# Editing a minibinder against RimM

The starting design is a 63-residue helical minibinder that lays its first two helices and their connecting loop against the bacterial ribosome maturation factor RimM. The structures are modelled, not measured, so every effect on binding is a prediction.

Target sequence: MKDFVCVGEIVKAIGLKGELKLYPLLDYFDGLLDSPYTVWQDGSPVKILRHRPARSCVALMVEGVQSREAAEAMLGRELGFMRGSYVRDDFPVPPGGLAFRYLGRRVVTRGGDEIGRVDEVRLMGGAHMLVVPDGKREILIPAVEPILVRDDRSLEGDLVIDPPEGLLDVEGLQDVQAD

Starting design: PDVVAELWRVARRLPSDSRIATEIYELLVQYYQAAAEGKGEDYAERMRRKLEEALEALRALAQ

Here is the predicted structure of the unmutated complex.
């Protein structure tokens, strides 16, 4: 679904009473599960009765899923929220915001130089790293101040960066490729 | 010599998914996050020394 943001996938049925094991993705956060914004991949609402940590995953009890057979039917389903929900005033935005909002956006310097578009976001050192293709290589840009000039809840428009010395150094790339 | 700039240049020359590049990016992120949190001159100096040690270790490996 075009406007669906996936935060996890149902990967296992736990026990006999319908408990589900959710494998969390980059934009997963507990606050979503406690909110009215949680939906299945098709946009249908989901009511989380309770949730708890389960090692690297999350164990969920969902209304209407009360048997092992019902839980097994849910395997492979994706859980998340609708993109438009993110900008609502009562959306439970976690500190630093969610990574999905950077994807596809154009990255420009303060001087107006276009770097490229964000192709991927990775988590490195607790920060979102914007991955911008650059020929056969990639430029990784931390979405942190002072590098990312303005980090708001906007889902559109250019991402303005103040690149530190060395980050955009073309000569360095040339030297590596020449070897 | 600006150690931060040199670490950016080293990381930029490596495959972005390499273990060494990942370690450099993580250290650089820690540096920027500490500065943004306003942790004071003593902490900033400790972070700069960590960056200097990392750069020195990388230069030694290149030989």
């Amino acid at each position: 679904m075009k406007d669906f943001v996936c935060v996890g996938e149902i990967v296992k049925a736990i026990g006999l009473k319908g408990e589900l094991k959710l494998y969390p993705l980059l934009d997963y956060f507990d606050g979503l599960l406690d909110s009215p914004y949680t939906v299945w991949q098709d946009g249908s609402p989901v009511k989380i009765l309770r949730h708890r940590p389960a090692r690297s995953c999350v164990a969920l009890m969902v209304e209407g899923v009360q048997s092992r057979e019902a839980a097994e039917a849910m395997l492979g389903r994706e859980l998340g929220f609708m993109r438009g929900s993110y900008v609502r005033d009562d959306f439970p935005v976690p500190p630093g915001g969610l990574a999905f909002r950077y994807l596809g956006r154009r990255v420009v310097t303060r001087g107006g130089d276009e770097i490229g578009r964000v192709d991927e976001v990775r988590l490195m050192g607790g920060a979102h790293m914007l991955v911008v293709p650059d020929g056969k290589r990639e430029i990784l840009i931390p979405a942190v101040e002072p590098i990312l000039v303005r980090d708001d809840r906007s889902l559109e428009g250019d991402l303005v960066i103040d690149p530190p010395e060395g980050l955009l150094d073309v000569e360095g790339l040339q030297d590596v490729q020449a070897d | 010599p600006d150690v931060v700039a040199e670490l950016w240049r080293v990381a930029r020359r490596l495959p972005s998914d390499s273990r060494i590049a990942t370690e450099i990016y993580e250290l650089l992120v820690q540096y920027y996050q500490a500065a943004a949190e306003g942790k004071g001159e003593d902490y900033a100096e400790r972070m700069r020394r960590k960056l200097e040690e990392a750069l020195e270790a990388l230069r030694a490996l290149a030989q």

On binder helix 1, Trp8 rests against target Pro142, Pro164, Gly166 and Leu167. Arg9 forms salt bridges with target Glu165 and Asp169, and Arg12 with Asp134. In the loop, Ser16 hydrogen-bonds to target Glu138. Helix 2 sets Tyr25, Val29 and Tyr32 on a largely nonpolar stretch that includes target Met124, Leu140, Pro142 and Ile147.

Each design is compared with the incumbent, the best so far, and its edits carry forward only if it takes that place. Residues numbered above 63 are always the target's.

## Design 1

What does T22M do on helix 2?

Result: It is predicted to bind far more weakly. Thr22 only grazes target Met124, and with methionine no reliable pose emerges. The longer side chain may not fit there.

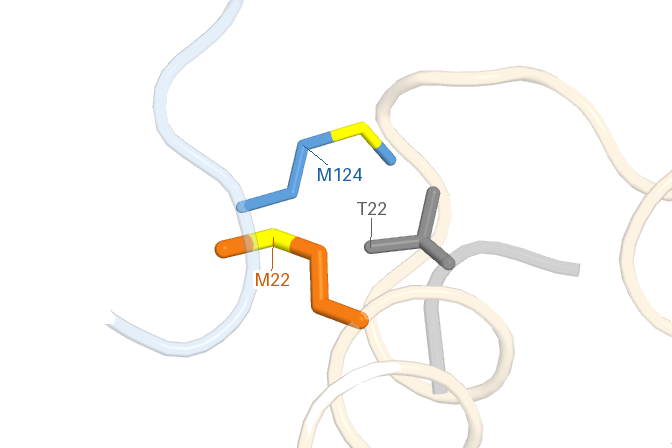
T22M beside target Met124, with the old side chain gray, the new one orange and target residues blue. Throughout, dashed lines are the polar contacts of just the one model drawn; the description keeps to bonds found in a majority of the models.

## Design 2

How does W8I+Q33L fare, with an edit on each contacting helix?

Result: The score is about level, so the incumbent stays. Ile8 keeps the tryptophan's contacts except for target Pro142, while Leu33 packs against Val144, which glutamine only brushes. A loss and a gain may be cancelling.

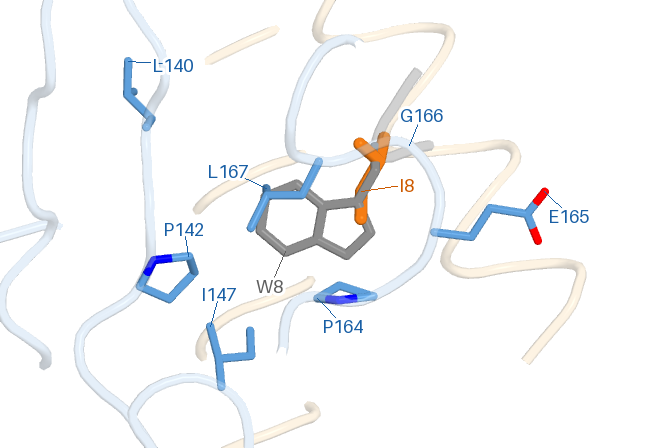
W8I with target Pro142, Pro164, Gly166 and Leu167.

## Design 3

What follows from E6Q, which removes a charge from helix 1?

Result: The edit is predicted to destabilize the complex greatly. Glu6 has no lasting hold on the target, yet the variant finds no dependable pose. The contacts do not explain this.

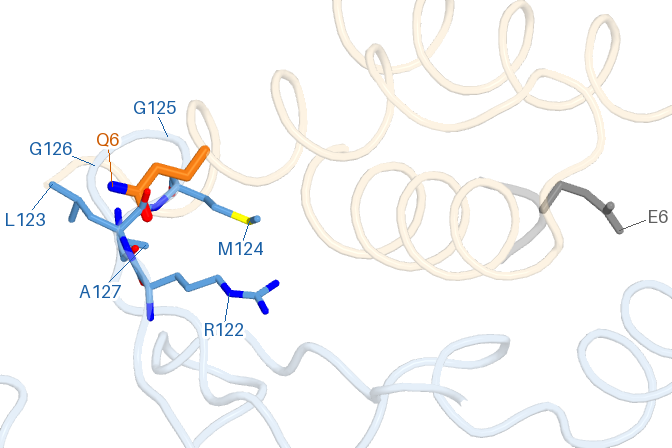
E6Q overlaid on the earlier pose, with target Arg122 through Ala127.

## Design 4

How does R9Y affect helix 1?

Result: Predicted binding is essentially unchanged, and arginine stays. Tyr9 gives up the salt bridges to target Glu165 and Asp169 and only skims Gly166 and Asp169. Those ion pairs may be worth little overall, as is common where water competes for charges.

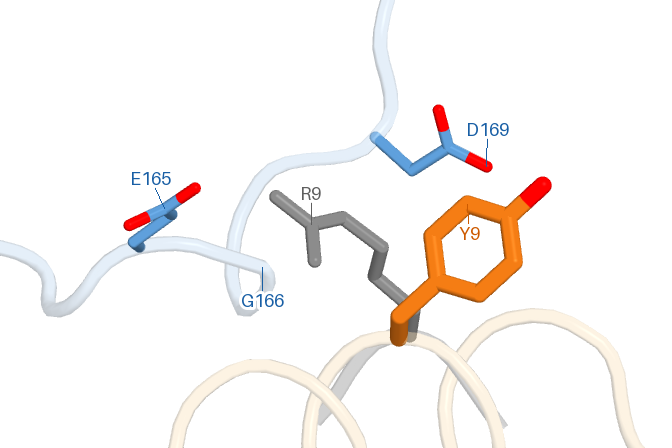
R9Y with target Glu165, Gly166 and Asp169.

## Design 5

What happens when D17R reverses a charge in the loop?

Result: The design is predicted to bind far more tightly and becomes the incumbent. Asp17 has no regular partner, whereas Arg17 forms a salt bridge with target Glu120 and lies against Arg122. The new ion pair and packing apparently outweigh the repulsion between the arginines.

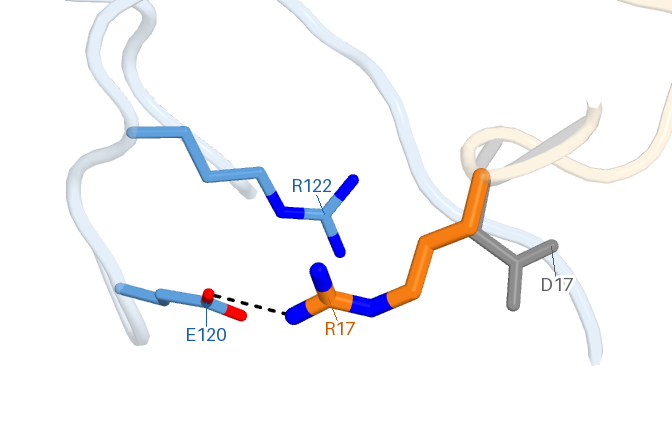
D17R with target Glu120 and Arg122.

## Design 6

What does S16K do one position earlier in the loop?

Result: It is predicted to bind worse. In the incumbent, Ser16 hydrogen-bonds to target Arg122 and Glu138 and touches Leu140. Lys16 instead bonds to the backbone of Lys136 and lies along Arg137 and Glu138. It probably overshoots a site that suits a short hydroxyl side chain.

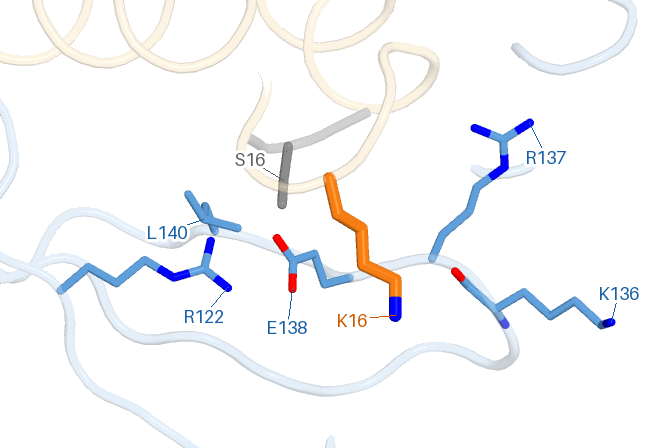
S16K with target Arg122, Lys136, Arg137, Glu138 and Leu140.

## Design 7

How does the pair R13A+Y32R fare?

Result: It is far inferior by the score. The incumbent's Arg13 makes a backbone hydrogen bond to target Arg137 and touches Leu173, while Tyr32 covers Pro146, Ile147 and Pro164. The variant has no trustworthy pose. A charge on that nonpolar patch is a plausible cause, but the two edits cannot be separated.

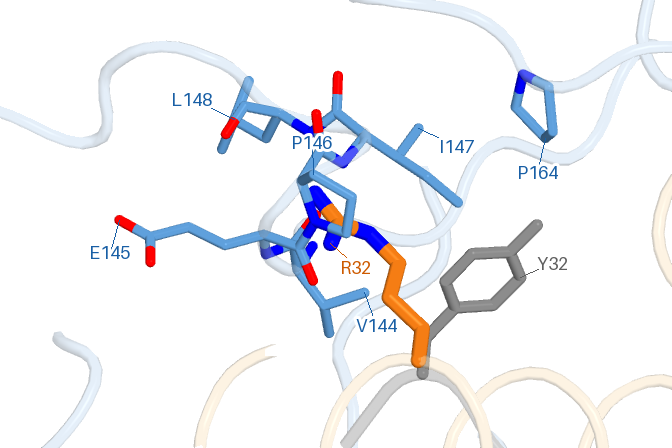
Y32R overlaid on the earlier pose, with target Pro146, Ile147 and Pro164.

## Design 8

What does Q33L do by itself?

Result: It is predicted to stabilize the complex, giving a new incumbent. Leu33 turns glutamine's glancing contacts into packing on target Gly126 and Val144, a surface that seems to prefer hydrocarbon to an amide. Binder Arg12 also gains a hydrogen bond to the backbone of Leu168. W8I may have masked this benefit in design 2, although that design also lacks Arg17.

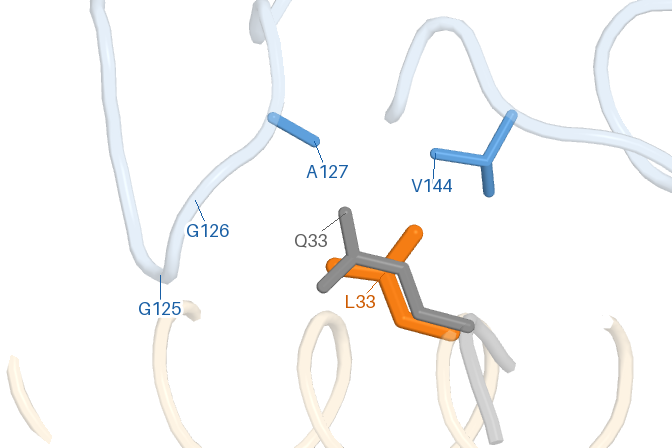
Q33L with target Gly125, Gly126, Ala127 and Val144.

## Design 9

What is the effect of L14D at the start of the loop?

Result: Much weaker binding is predicted. Leu14 makes no persistent target contact in the incumbent, but with aspartate there is no convincing pose. The leucine may support the binder's own fold.

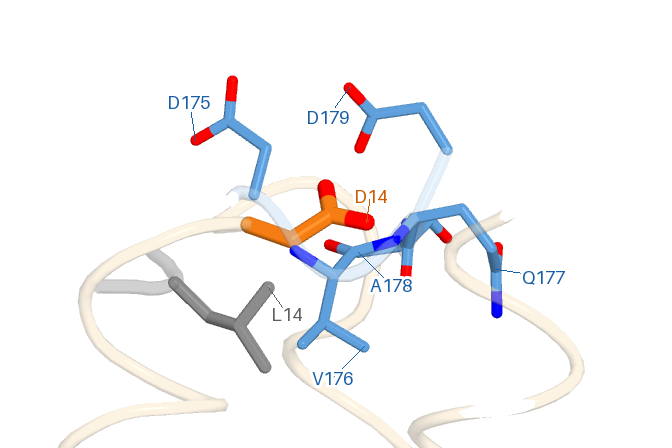
L14D overlaid on the earlier pose, with target Asp175 through Asp179.

## Design 10

How does A5H+Y25L compare with the incumbent?

Result: The pair is predicted to bind worse. His5 touches target Glu165 as alanine does, but binder Arg9 loses its salt bridge there. Leu25 keeps Met124 and Leu140 but misses Met129, which the tyrosine reaches. Either edit could be responsible.

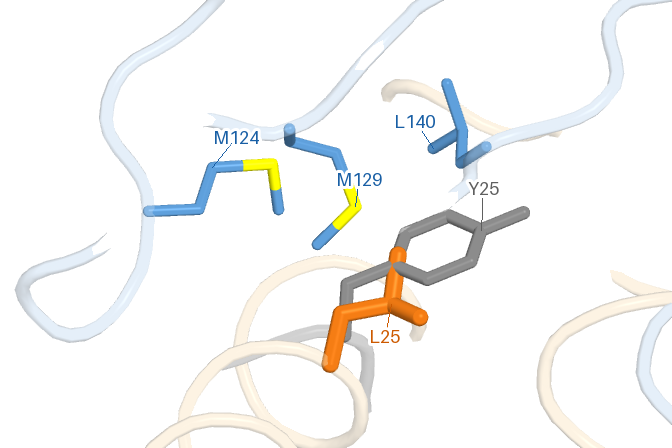
Y25L with target Met124, Met129 and Leu140.

## Design 11

What comes of W8Y+S16T?

Result: This design is inferior by the score. Thr16 preserves the serine's contacts, while Tyr8 keeps target Gly166 and Leu167 but loses Pro142 and Pro164. A hydroxyl may suit that nonpolar hollow poorly, though a cost from threonine cannot be excluded.

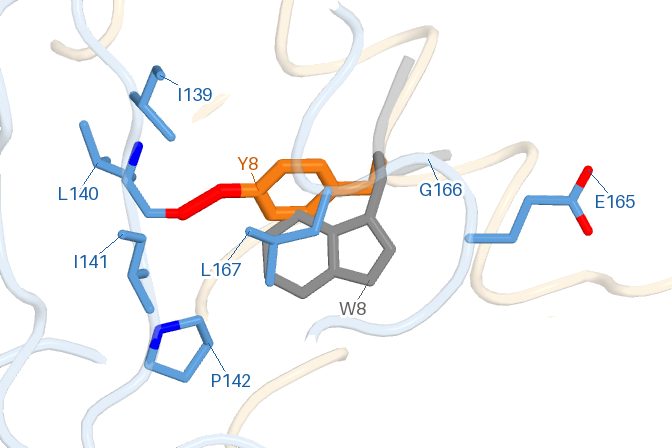
W8Y with target Pro142, Gly166 and Leu167.

## Design 12

What does L14K do with a positive charge in the loop?

Result: It is predicted to destabilize the complex severely. Neither residue holds the target steadily, but binder Arg12 loses its packing on Ile139 and its bond to the Leu168 backbone. Since both charges fare badly here, a hydrophobic side chain probably helps shape the loop and the end of helix 1.

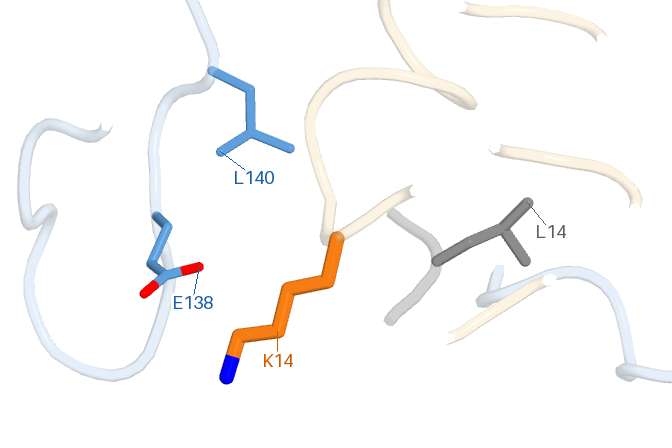
L14K with target Glu138 and Leu140, the old binder overlaid on the new pose.

## Design 13

How does A62P affect the end of helix 3?

Result: The score hardly moves, and alanine stays. Neither residue engages the target consistently, and a proline so near the terminus probably has little helix to disrupt.

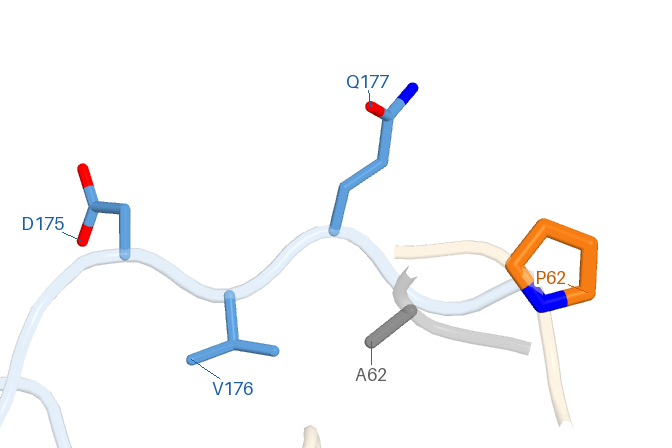
A62P with target Asp175, Val176 and Gln177.

## Design 14

What changes with R13H on helix 1?

Result: Binding is predicted to be about the same, so the incumbent stands. Arg13, now paired with target Asp175, gives way to a histidine that only brushes Arg137 and residues from Val170 to Gln174. Arg13 changes partners between models, suggesting that its side chain is no firm anchor.

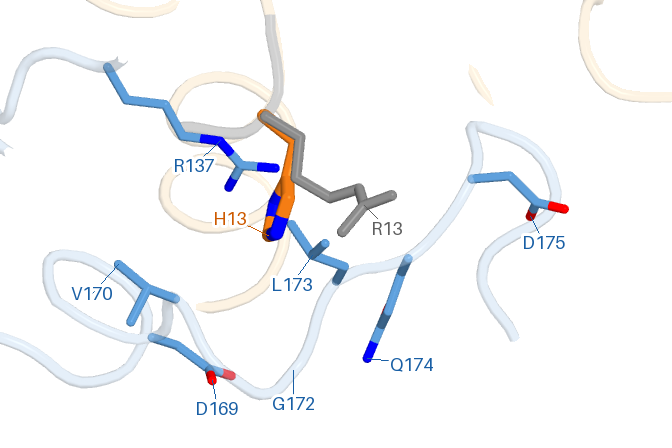
R13H with target Arg137, Val170, Leu173, Gln174 and Asp175.

## Design 15

How does W8F+A54L fare?

Result: It is superior by the score and becomes the incumbent. Phe8 retains the tryptophan's contacts with target Pro142, Pro164, Gly166 and Leu167, while binder Tyr32 shifts from Pro164 toward Val144 and Pro146. Leu54, on helix 3, has no steady target contact, like the alanine it replaces. The gain could reflect a neater ring fit, a firmer binder fold, or both.

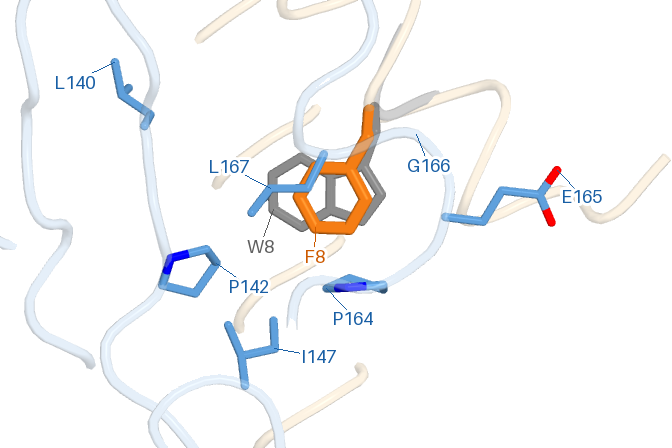
W8F with target Pro142, Pro164, Gly166 and Leu167.

## Design 16

What does Q30E do on helix 2?

Result: It is predicted to leave stability much as it is, and is not kept. Gln30 rests on target Gly125, which glutamate only skims. The new charge finds no partner, and the lost packing seems minor.

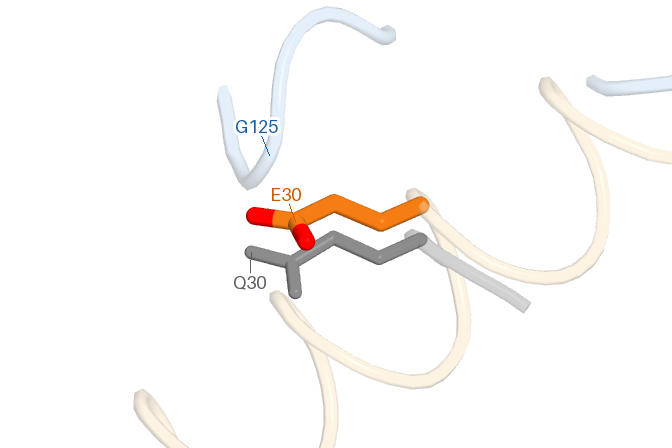
Q30E with target Gly125.

## Design 17

What happens when E26D shortens an acidic side chain on helix 2?

Result: Predicted binding is comparable, and glutamate stays. Asp26 loses contact with target Met124 but gains a hydrogen bond to the backbone of Gly125, while binder Val29 picks up Met124. These changes may balance.

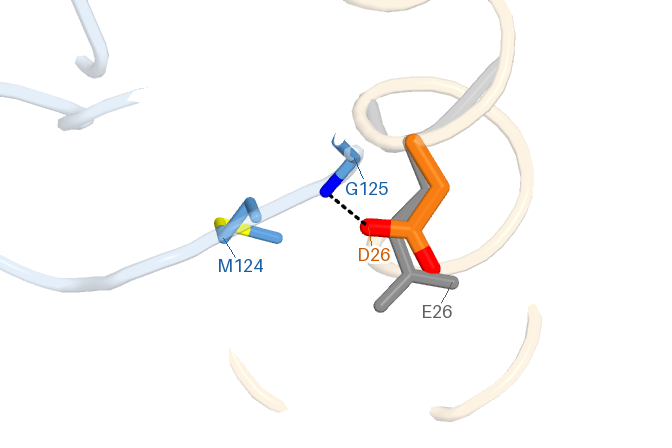
E26D with target Met124 and Gly125.

## Design 18

What is the effect of removing a hydroxyl with Y32F?

Result: The two designs are about even by the score, so tyrosine stays. Both rings pack against target Val144, Pro146 and Ile147, suggesting that the hydroxyl adds little.

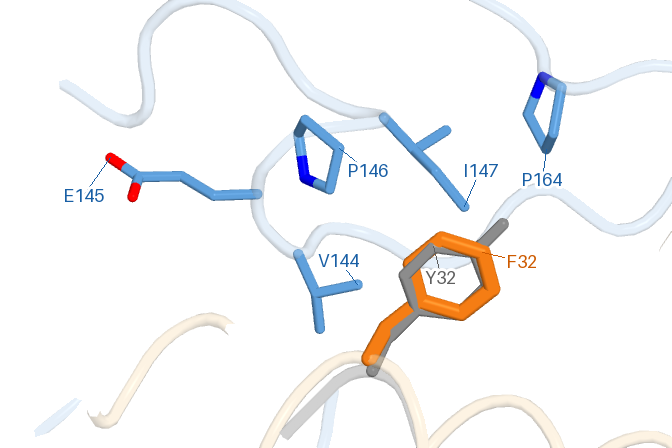
Y32F with target Val144, Pro146 and Ile147.

## The final design

The overall best is design 15, carrying W8F+D17R+Q33L+A54L. It is predicted to bind far more tightly than the starting design, with a confidently modelled interface.

Final sequence: PDVVAELFRVARRLPSRSRIATEIYELLVQYYLAAAEGKGEDYAERMRRKLEELLEALRALAQ

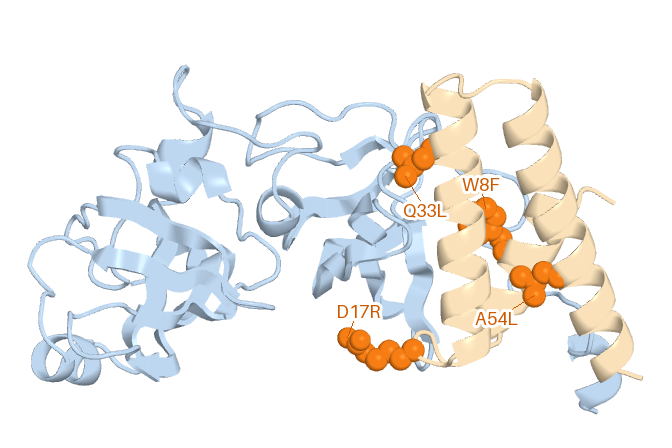
The final complex, with the target pale blue, the binder pale orange and side chains that differ from the start as orange spheres.

## What RimM wants from a binder

The predictions favor nonpolar packing along both contacting helices. Binder position 8 suits phenylalanine or tryptophan against target Pro142, Pro164 and Leu167. On helix 2, the favored arrangement has Tyr25 over Met124, Met129 and Leu140, Val29 against Pro142, either aromatic tested at 32 over Pro146 and Ile147, and leucine at 33 against Val144.

In the loop, they favor arginine at 17 to pair with target Glu120, the largest gain from a single step, and a short hydroxyl side chain at 16 for Arg122 and Glu138. Binder Arg12 pairs with Asp134 but is never varied. Positions 9, 13, 26, 30 and 62 tolerate the replacements tried.

The predictions argue against a charge at 14, lysine at 16, methionine at 22 and glutamine at 6, so even residues with little target contact deserve care. They also disfavor R13A+Y32R, A5H+Y25L and W8Y+S16T, though only as pairs.